Q: The target is a MerR family transcriptional regulator from Bacteroidota.

Target sequence: MATVNLISADEVCIHHQLETTFIHDLEHEGLIHISIVDKKTFIPADELPRLEKMIHLYRDLDINVPGIASIDHLLQQVDALHSELWALRNRLRLYEGE

Starting minibinder sequence: GPSPRQTLRAFLRELRRRGLSDLELAGALELFSAAVYDEGADPRKAVKFLLRYFLGVSDSEADRLADDVMREAEAIAAAEHQ

A model of the two together, with the target as the first chain:
């Protein structure tokens, strides 16, 4: 079981000028994981890069949480394709390196 | 101003000039369409976001590239009026 650093959801919301309901809406859509410790909400630190993208979609592009869920799905597909391309290029280098 | 379609064309041309593969361009098309057509986002803001996502450039460089994309989109729009 991996050890996970937790970040206060309240501090993230203050820093980004967000309502805490935004975090709970994301969790409700399955977009982030939260932990409740002593009646406070925490977010795994390793989810922060994904959360920052979602905040960007919300604050800058005015996309609501259901729309963020749809776009996050597409972002994951694009990331998977990029990883697959990288892996294929590495396999091709083994043949070209002769 | 240019239509979202004209903006998309200019955006995909910029990515192609940067060496992105056809598969990456297909992903960019799908993401632009979802943000702009499905969710109603402003095309320039969507282009800026996606330039940062695909190219990993700074916020200021993404603004410059987005302005270039919009200028090209306007040129496409002007040409299509002829």
């Amino acid at each position: 079981m991996a050890t996970v650093n937790l970040i206060s959801a309240d501090e993230v919301c203050i820093h980004h000028q967000l309502e805490t309901t935004f975090i709970h809406d994301l969790e409700h859509e399955g977009l982030i994981h939260i932990s409740i410790v002593d009646k406070k909400t925490f977010i795994p630190a390793d989810e922060l890069p994904r959360l920052e993208k979602m905040i960007h979609l919300y604050r800058d592009l005015d996309i609501n949480v259901p729309g963020i869920a749809s776009i996050d799905h597409l972002l994951q597909q694009v990331d998977a394709l990029h990883s697959e391309l990288w892996a294929l290029r590495n396999r091709l280098r083994l043949y070209e390196g002769e | 101003g240019p239509s979202p379609r004209q903006t998309l064309r200019a955006f995909l041309r910029e990515l192609r000039r940067r060496g992105l593969s056809d598969l990456e361009l297909a992903g960019a098309l799908e993401l632009f369409s979802a943000a702009v057509y499905d969710e109603g986002a402003d095309p320039r803001k969507a282009v800026k976001f996606l330039l940062r996502y695909f190219l990993g450039v700074s916020d200021s460089e993404a603004d410059r590239l987005a302005d270039d994309v919009m200028r090209e989109a306007e040129a496409i729009a002007a040409a299509e009026h002829q």

A: Every structure and effect described here is a computed prediction, not a measurement.

Q: The first mutant carries Glu39Gln and Ala46Ser. Binder Glu39, on helix 2, rests against target Ile63 and Gly67, while Ala46, on helix 3, grazes target Leu61. What happens?

A: Predicted affinity is about the same, so the starting design remains the reference. Both new residues keep the old contacts, suggesting that this patch does not require a charge at position 39.

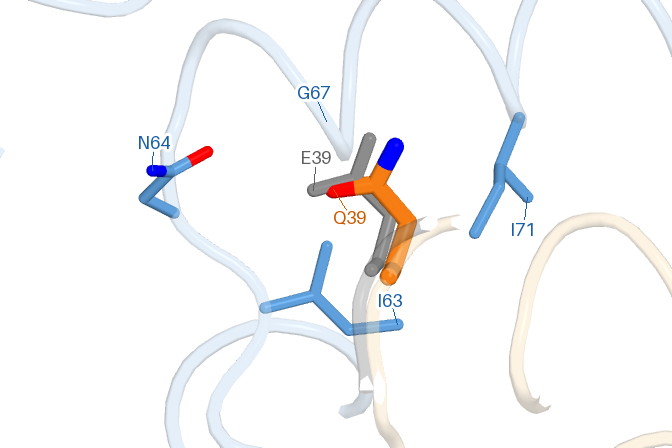
Glu39Gln beside target Ile63, Asn64, Gly67 and Ile71, with the old side chain gray, the new one orange and target residues blue. Only one of the repeated predictions is pictured each time, with dashes for its possible hydrogen bonds; only those that persist from model to model count as bonds in the text.

Q: Suppose those two substitutions come with Glu24Gln and Phe49Trp. On helix 2, Glu24 touches and hydrogen-bonds to target His82; on helix 3, Phe49 meets target His56, Leu57 and Leu61.

A: Predicted affinity increases, and all four enter the reference. Gln24 still touches His82, without the hydrogen bond. Trp49 leaves His56 but spans target Leu57, Leu61, Ile71 and Leu75. Its larger ring may cover this hydrophobic surface better, though its effect cannot be separated from the others.

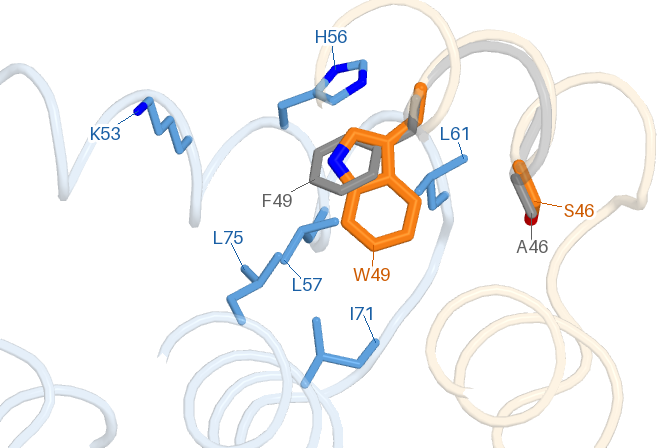
Phe49Trp and Ala46Ser, with target residues including Leu57, Leu61, Ile71 and Leu75.

Q: What about Lys45Glu with Tyr53Phe, both on helix 3? Lys45 lies against target Leu61, and Tyr53 contacts target Leu75 while hydrogen-bonding to target Asp79.

A: The predicted loss is large, and both are dropped. No reliable bound arrangement emerges, so the new contacts are unknown. Replacing lysine beside Leu61 or removing the polar group at position 53 could be responsible.

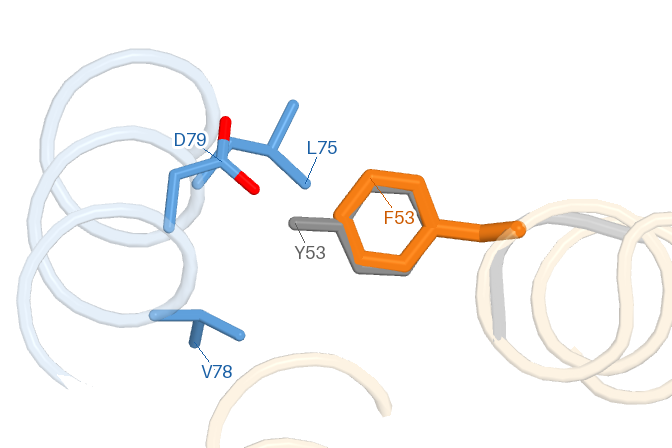
Tyr53Phe overlaid on the reference pose, near target Leu75, Val78 and Asp79.

Q: How do Leu31Ile and Ala41Leu fare? Leu31, on helix 2, sits against target Leu74 and Leu75, and Ala41, in the following loop, touches target Leu61.

A: This mutant is expected to be a much weaker binder and cannot be placed with confidence. The reference stands. Leucine may crowd the loop, or isoleucine, which branches next to the backbone, may fit the helix poorly.

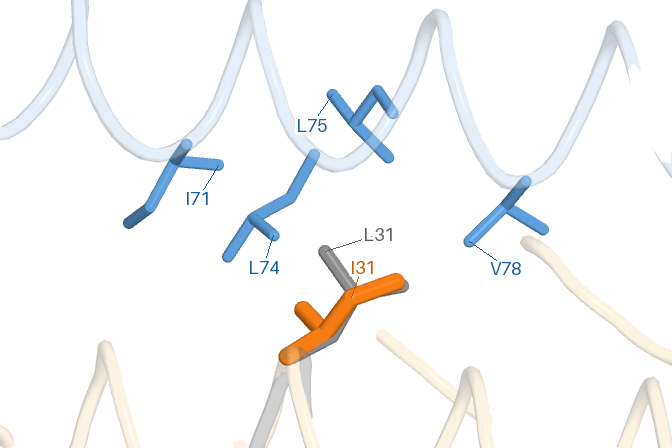
Leu31Ile overlaid on the reference pose, with target Ile71, Leu74, Leu75 and Val78.

Q: Next come Ser21Pro, Ala35Val, Gln39Ala and Trp49Glu. Loop residue Ser21 skims target Leu85, and Ala35 on helix 2 skims target Ile63 and Ile71. Gln39 meets target Ile63 and Gly67, and Trp49 covers its hydrophobic patch.

A: Predicted affinity decreases sharply, with no dependable pose, and none is kept. A carboxylate replacing a ring among the target's leucines is a plausible cause, but the other substitutions may contribute.

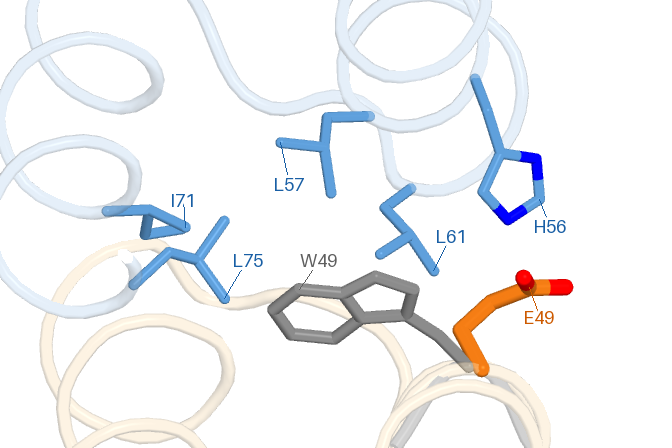
Trp49Glu overlaid on the reference pose, facing target Leu57, Leu61, Ile71 and Leu75.

Q: What does Tyr53Asp do alone, given the tyrosine's contacts with target Leu75 and Asp79?

A: It leaves predicted affinity essentially unchanged, and the reference keeps tyrosine. Asp53 instead touches target Lys53 and His56, with a backbone hydrogen bond to the former and another hydrogen bond to the latter. Binder Arg52 gains a hydrogen bond to target His56 and a salt bridge to target Asp60, while binder Lys45 leaves target Leu61. The new polar contacts may offset those lost.

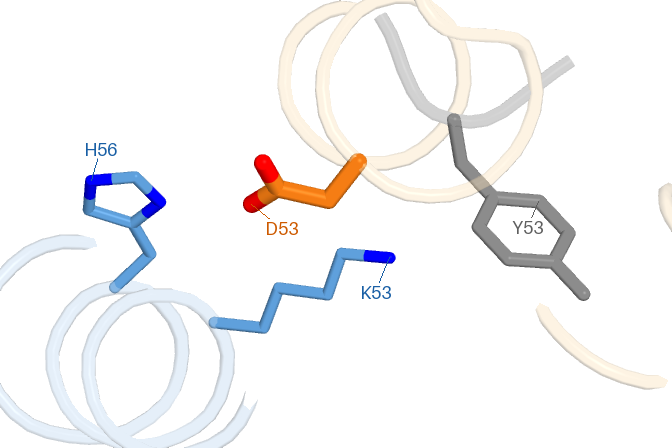
Tyr53Asp near target Lys53 and His56, with the old binder overlaid on the new pose.

Q: And Gln6His, Phe11Leu, Gln39Glu and Ala78Glu? Only Gln39 has steady target contacts, at Ile63 and Gly67; the others lie on helices 1 and 4.

A: Together they are expected to reduce affinity greatly, and are discarded. With no trustworthy pose, contacts cannot explain this. Glutamate at 39 is tolerated in the starting design, so an effect of the others on the binder's fold is possible.

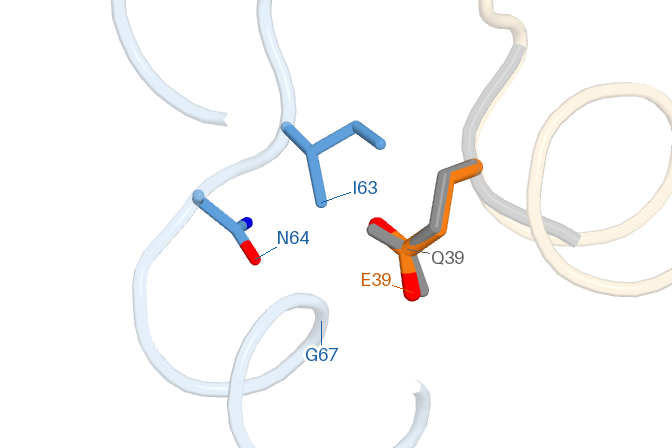
Gln39Glu overlaid on the reference pose, beside target Ile63, Asn64 and Gly67.

Q: Binder Ala35 only just reaches target Ile63 and Ile71. What follows from Ala35Leu?

A: A large predicted gain, making this the new reference. Leu35 nestles against target Leu61 and Ile71, probably filling hydrophobic space that alanine leaves empty. Binder Trp49 gives up Ile71, but now touches target Lys53 and hydrogen-bonds to its backbone.

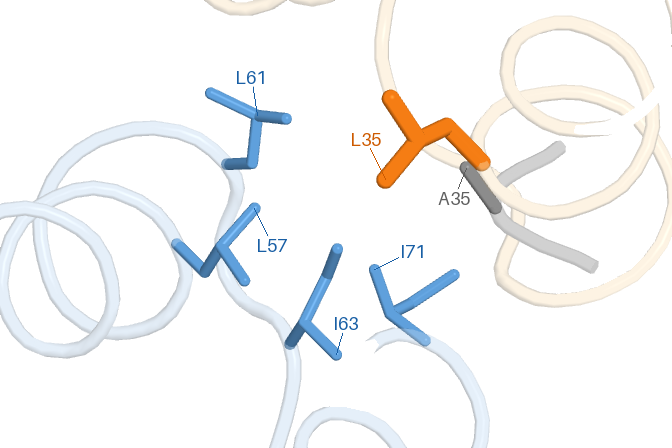
Ala35Leu among target Leu57, Leu61, Ile63 and Ile71.

Q: What about Leu35Phe with Lys45Phe? Both old residues touch target Leu61, and Leu35 also meets target Ile71.

A: Predicted affinity decreases steeply, and the reference holds. The mutant has no reliable placement. Two rigid rings may be too bulky around Leu61, though either could be responsible alone.

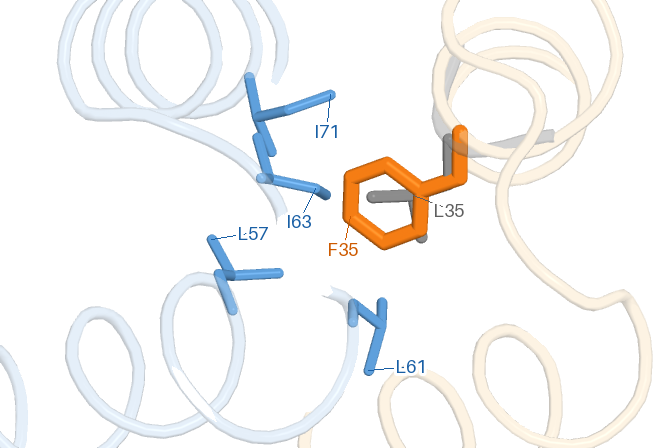
Leu35Phe overlaid on the reference pose, among target Leu57, Leu61, Ile63 and Ile71.

Q: Take Leu20Pro, Leu35Met, Trp49Phe and Tyr53Gln. Loop residue Leu20 has no steady partner. Leu35 touches target Leu61 and Ile71; Trp49 touches target Lys53, His56, Leu57, Leu61 and Leu75; Tyr53 reaches target Lys53, Leu75 and Asp79.

A: Expected affinity hardly moves, so none is adopted. Pro20 stays off the interface, Met35 meets target Ile63 and Ile71, Phe49 keeps target Lys53, Leu57 and Leu75, and Gln53 keeps Leu75. Binder Leu31 adds target Ile71, and Gln39 hydrogen-bonds to target Asn64, perhaps compensating for the lost contacts.

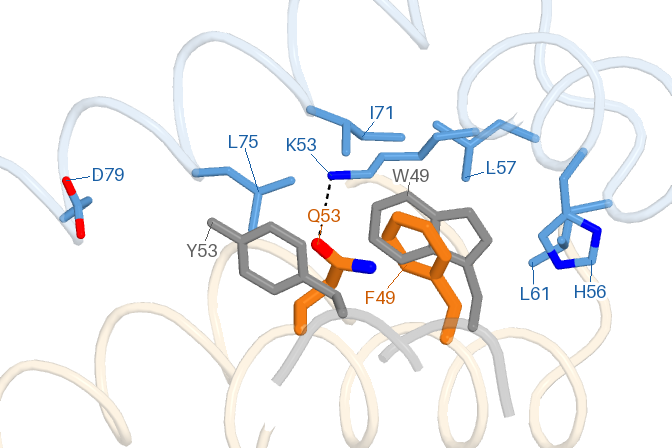
Trp49Phe and Tyr53Gln, with target residues including Lys53, Leu57, Leu75 and Asp79.

Q: How about Leu23Glu and Leu29Asp on helix 2? Leu23 lies against target Leu81, His82 and Leu85, while Leu29 has no lasting target contact.

A: The pair is expected to enhance affinity and joins the reference. Glu23 retains only Leu85, and Asp29 has no steady partner, so the contacts do not explain the gain. Polar side chains may suit these positions if they are partly exposed to water.

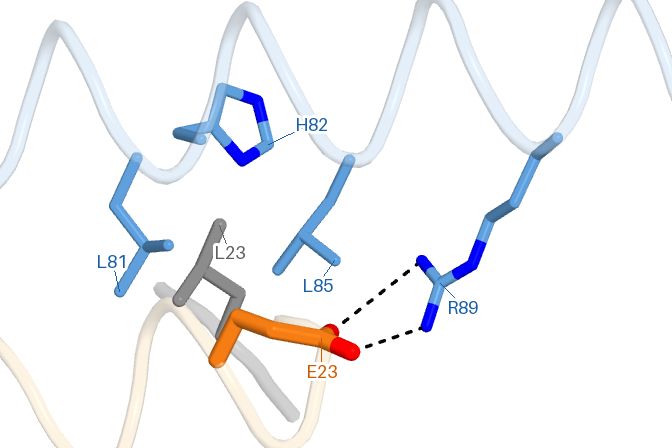
Leu23Glu beside target Leu81, His82, Leu85 and Arg89.

Q: What of Ala41Val with Arg52Phe? Ala41 touches target Leu61, and Arg52, on helix 3, brushes target His56.

A: There is a large predicted loss, and neither is kept. Yet Val41 reaches target Leu61 and Ile63, Phe52 settles on His56, and binder Phe54 gains target Val78. Binder Trp49 does lose its hydrogen bond to the target backbone, but the contacts offer no clear explanation.

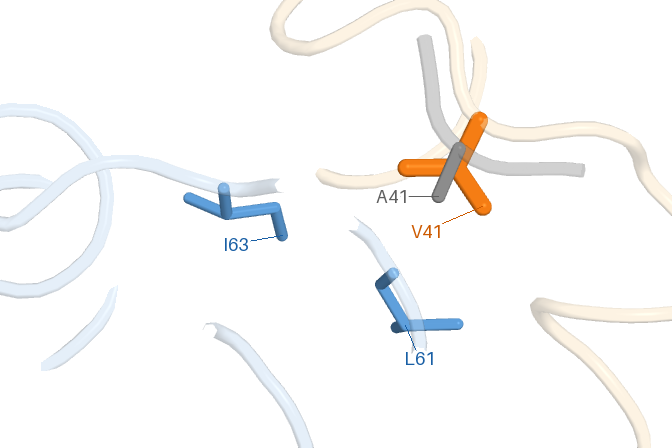
Ala41Val next to target Leu61 and Ile63.

Q: Consider Glu23Asp, Ala41Leu, Lys45Arg and Arg52Leu. Glu23 contacts target Leu85, Ala41 and Lys45 share target Leu61, and Arg52 grazes target His56.

A: This is expected to be a far weaker binder, with no convincing pose, so the reference stays. Enlarging position 41 again accompanies a loss, hinting at limited room, although it is not isolated here.

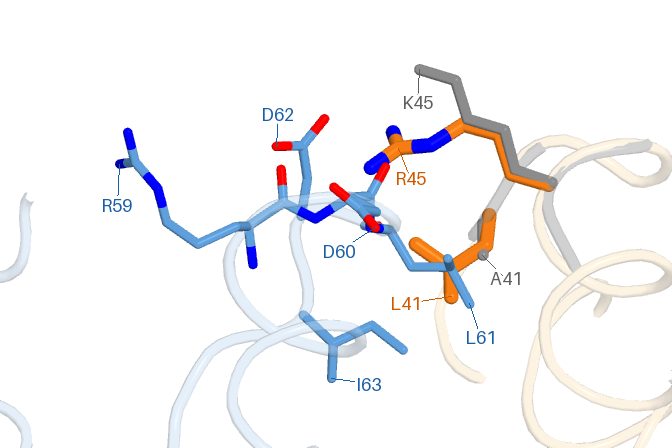
Lys45Arg and Ala41Leu overlaid on the reference pose, along target Arg59 through Ile63.

Q: And Gln24Asn, Ala34Glu, Ser46Leu and Tyr53Phe? Gln24 touches target His82, Ala34 on helix 2 skims target Ile71 and Leu74, Ser46 skims target Leu61, and Tyr53 meets target Lys53, Leu75 and Asp79.

A: Predicted affinity decreases greatly, and all are set aside. The bound geometry is uncertain. Larger side chains at 34 and 46 may not fit, and position 53 again loses its polar group.

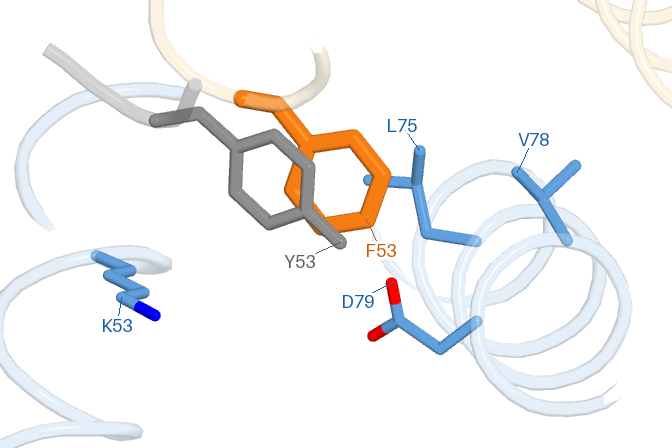
Tyr53Phe with target Lys53, Leu75, Val78 and Asp79.

Q: What happens with Leu35Met and Arg52Glu, where Leu35 contacts target Leu61 and Ile71 and Arg52 lightly touches target His56?

A: Predicted affinity stays about level, and the reference is unchanged. Met35 keeps Ile71, while Glu52 has no steady partner. Binder Ala41 gains target Ile63, Lys45 hydrogen-bonds to the backbone of target Asp60, and Trp49 leaves His56. Flexible, hydrophobic methionine seems a reasonable stand-in for leucine.

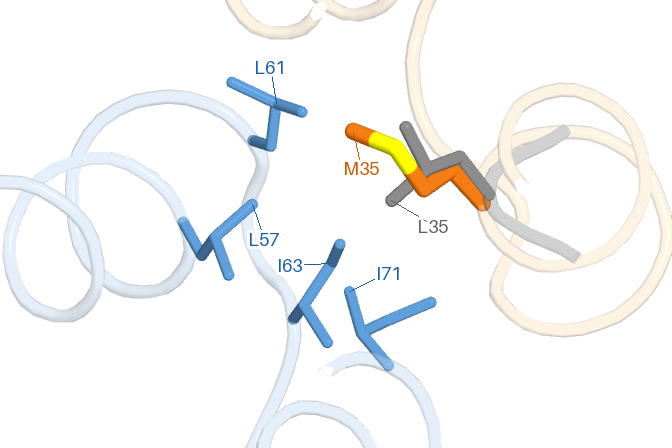
Leu35Met among target Leu57, Leu61, Ile63 and Ile71.

Q: Binder Ser46 makes only glancing contact with target Leu61. What does Ser46Ile do?

A: On its own it brings a large predicted loss, so serine stays. Ile46 still only grazes Leu61, but other contacts shift: binder Glu23 loses target Leu85, Leu35 trades target Leu61 for Ile63, and Gln39 exchanges target Ile63 for a hydrogen bond to target Ser70. Binder Lys45 gains a salt bridge with target Asp62. The added bulk may disturb how the binder's helices sit together.

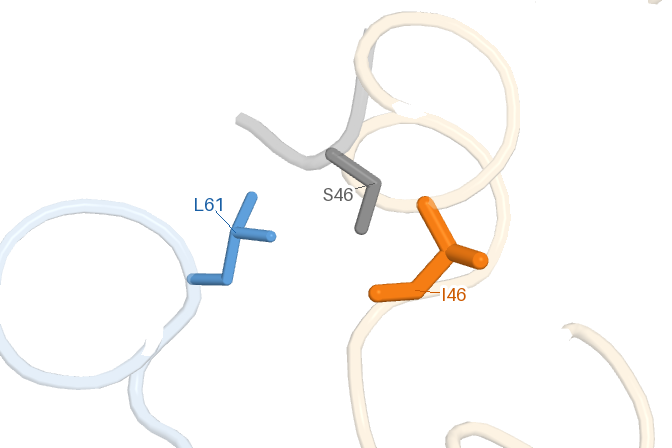
Ser46Ile beside target Leu61.

Q: What about Trp49Phe alone? The tryptophan touches target Lys53, His56, Leu57, Leu61 and Leu75, and hydrogen-bonds to the Lys53 backbone.

A: Little change in affinity is predicted, and tryptophan remains. Phe49 keeps His56, Leu57 and Leu61, while binder Leu31 gains target Val78. The smaller ring apparently suffices in this background, and the hydrogen bond looks dispensable.

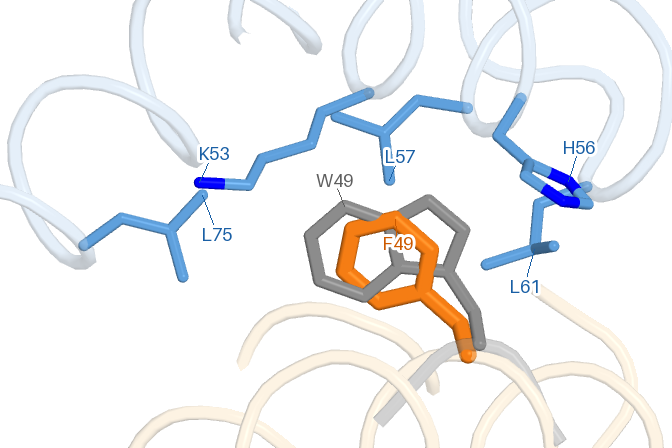
Trp49Phe with target Lys53, His56, Leu57, Leu61 and Leu75.

Q: How do Ala41Leu and Ser46Ile behave together? Ala41 rests on target Leu61, which Ser46 only brushes.

A: They are expected to reduce affinity severely and are not retained. No reliable pose results. Ser46Ile already gives a large predicted loss alone, so the share due to Leu41 is unclear.

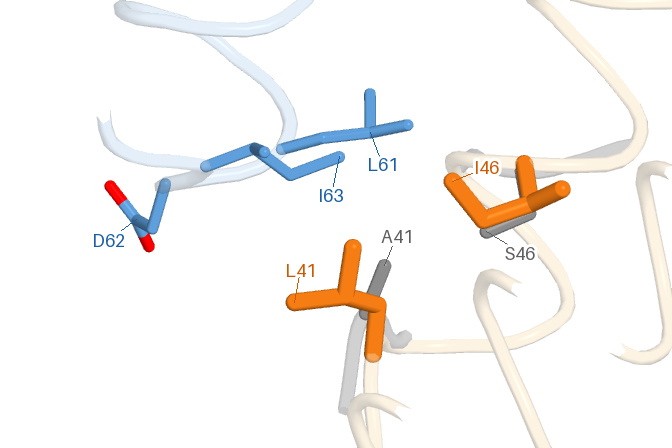
Ala41Leu and Ser46Ile overlaid on the reference pose, near target Leu61, Asp62 and Ile63.

Q: And Ala34Leu with Lys45Phe? Ala34 grazes target Ile71 and Leu74, and Lys45 leans on target Leu61.

A: The predicted loss is large, leaving the reference in place. Leu34 contacts target Ser70 and Ile71, Phe45 keeps Leu61, and binder Gln39 loses target Gly67. Extra bulk might wedge the surfaces apart, but neither substitution is isolated.

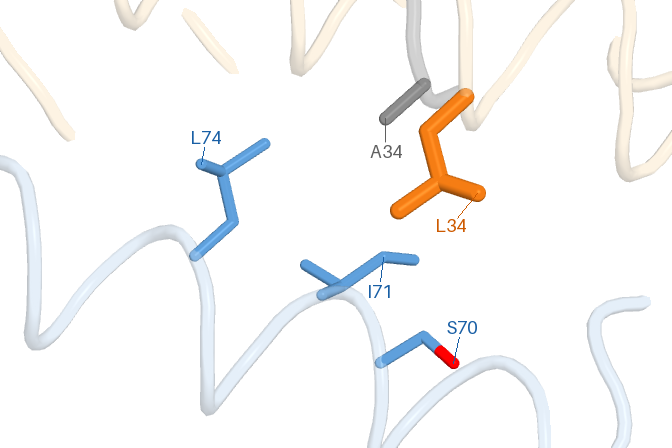
Ala34Leu facing target Ser70, Ile71 and Leu74.

Q: Which design comes out best overall?

A: The reference carrying Leu23Glu, Glu24Gln, Leu29Asp, Ala35Leu, Glu39Gln, Ala46Ser and Phe49Trp. It is expected to be a much stronger binder than the start, and its interface is modelled with confidence.

Its sequence: GPSPRQTLRAFLRELRRRGLSDEQLAGADELFSALVYDQGADPRKSVKWLLRYFLGVSDSEADRLADDVMREAEAIAAAEHQ

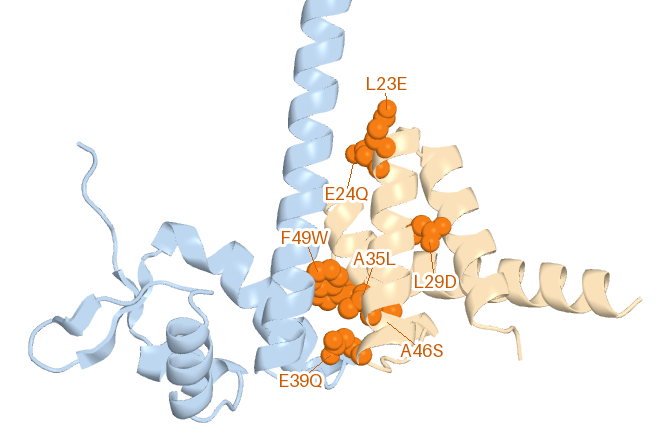
The whole final complex, with the target pale blue, the binder pale orange and side chains that differ from the start as orange spheres.

Q: What does this target want from a binder?

A: The predictions favor hydrophobic cover over target Leu57, Leu61, Ile71, Leu74 and Leu75. On the binder, that means leucine at 35, the clearest single gain, with methionine apparently tolerated, alongside Leu31 and either tryptophan or phenylalanine at 49.

Around that core they favor side chains with polar groups: Glu23 by target Leu85, Gln24 by target His82, Gln39 by target Ile63, Gly67 and Ile71, and Lys45 by target Leu61. Binder Tyr53 hydrogen-bonds to target Asp79, though aspartate serves about as well through other contacts.

They also favor keeping binder positions 34, 41 and 46 small, although only 46 is tested alone. Replacing Lys45, putting a charge at 49, or placing phenylalanine at 35 or 53 is best avoided, with the caution that each accompanies a large predicted loss only in combination with other substitutions.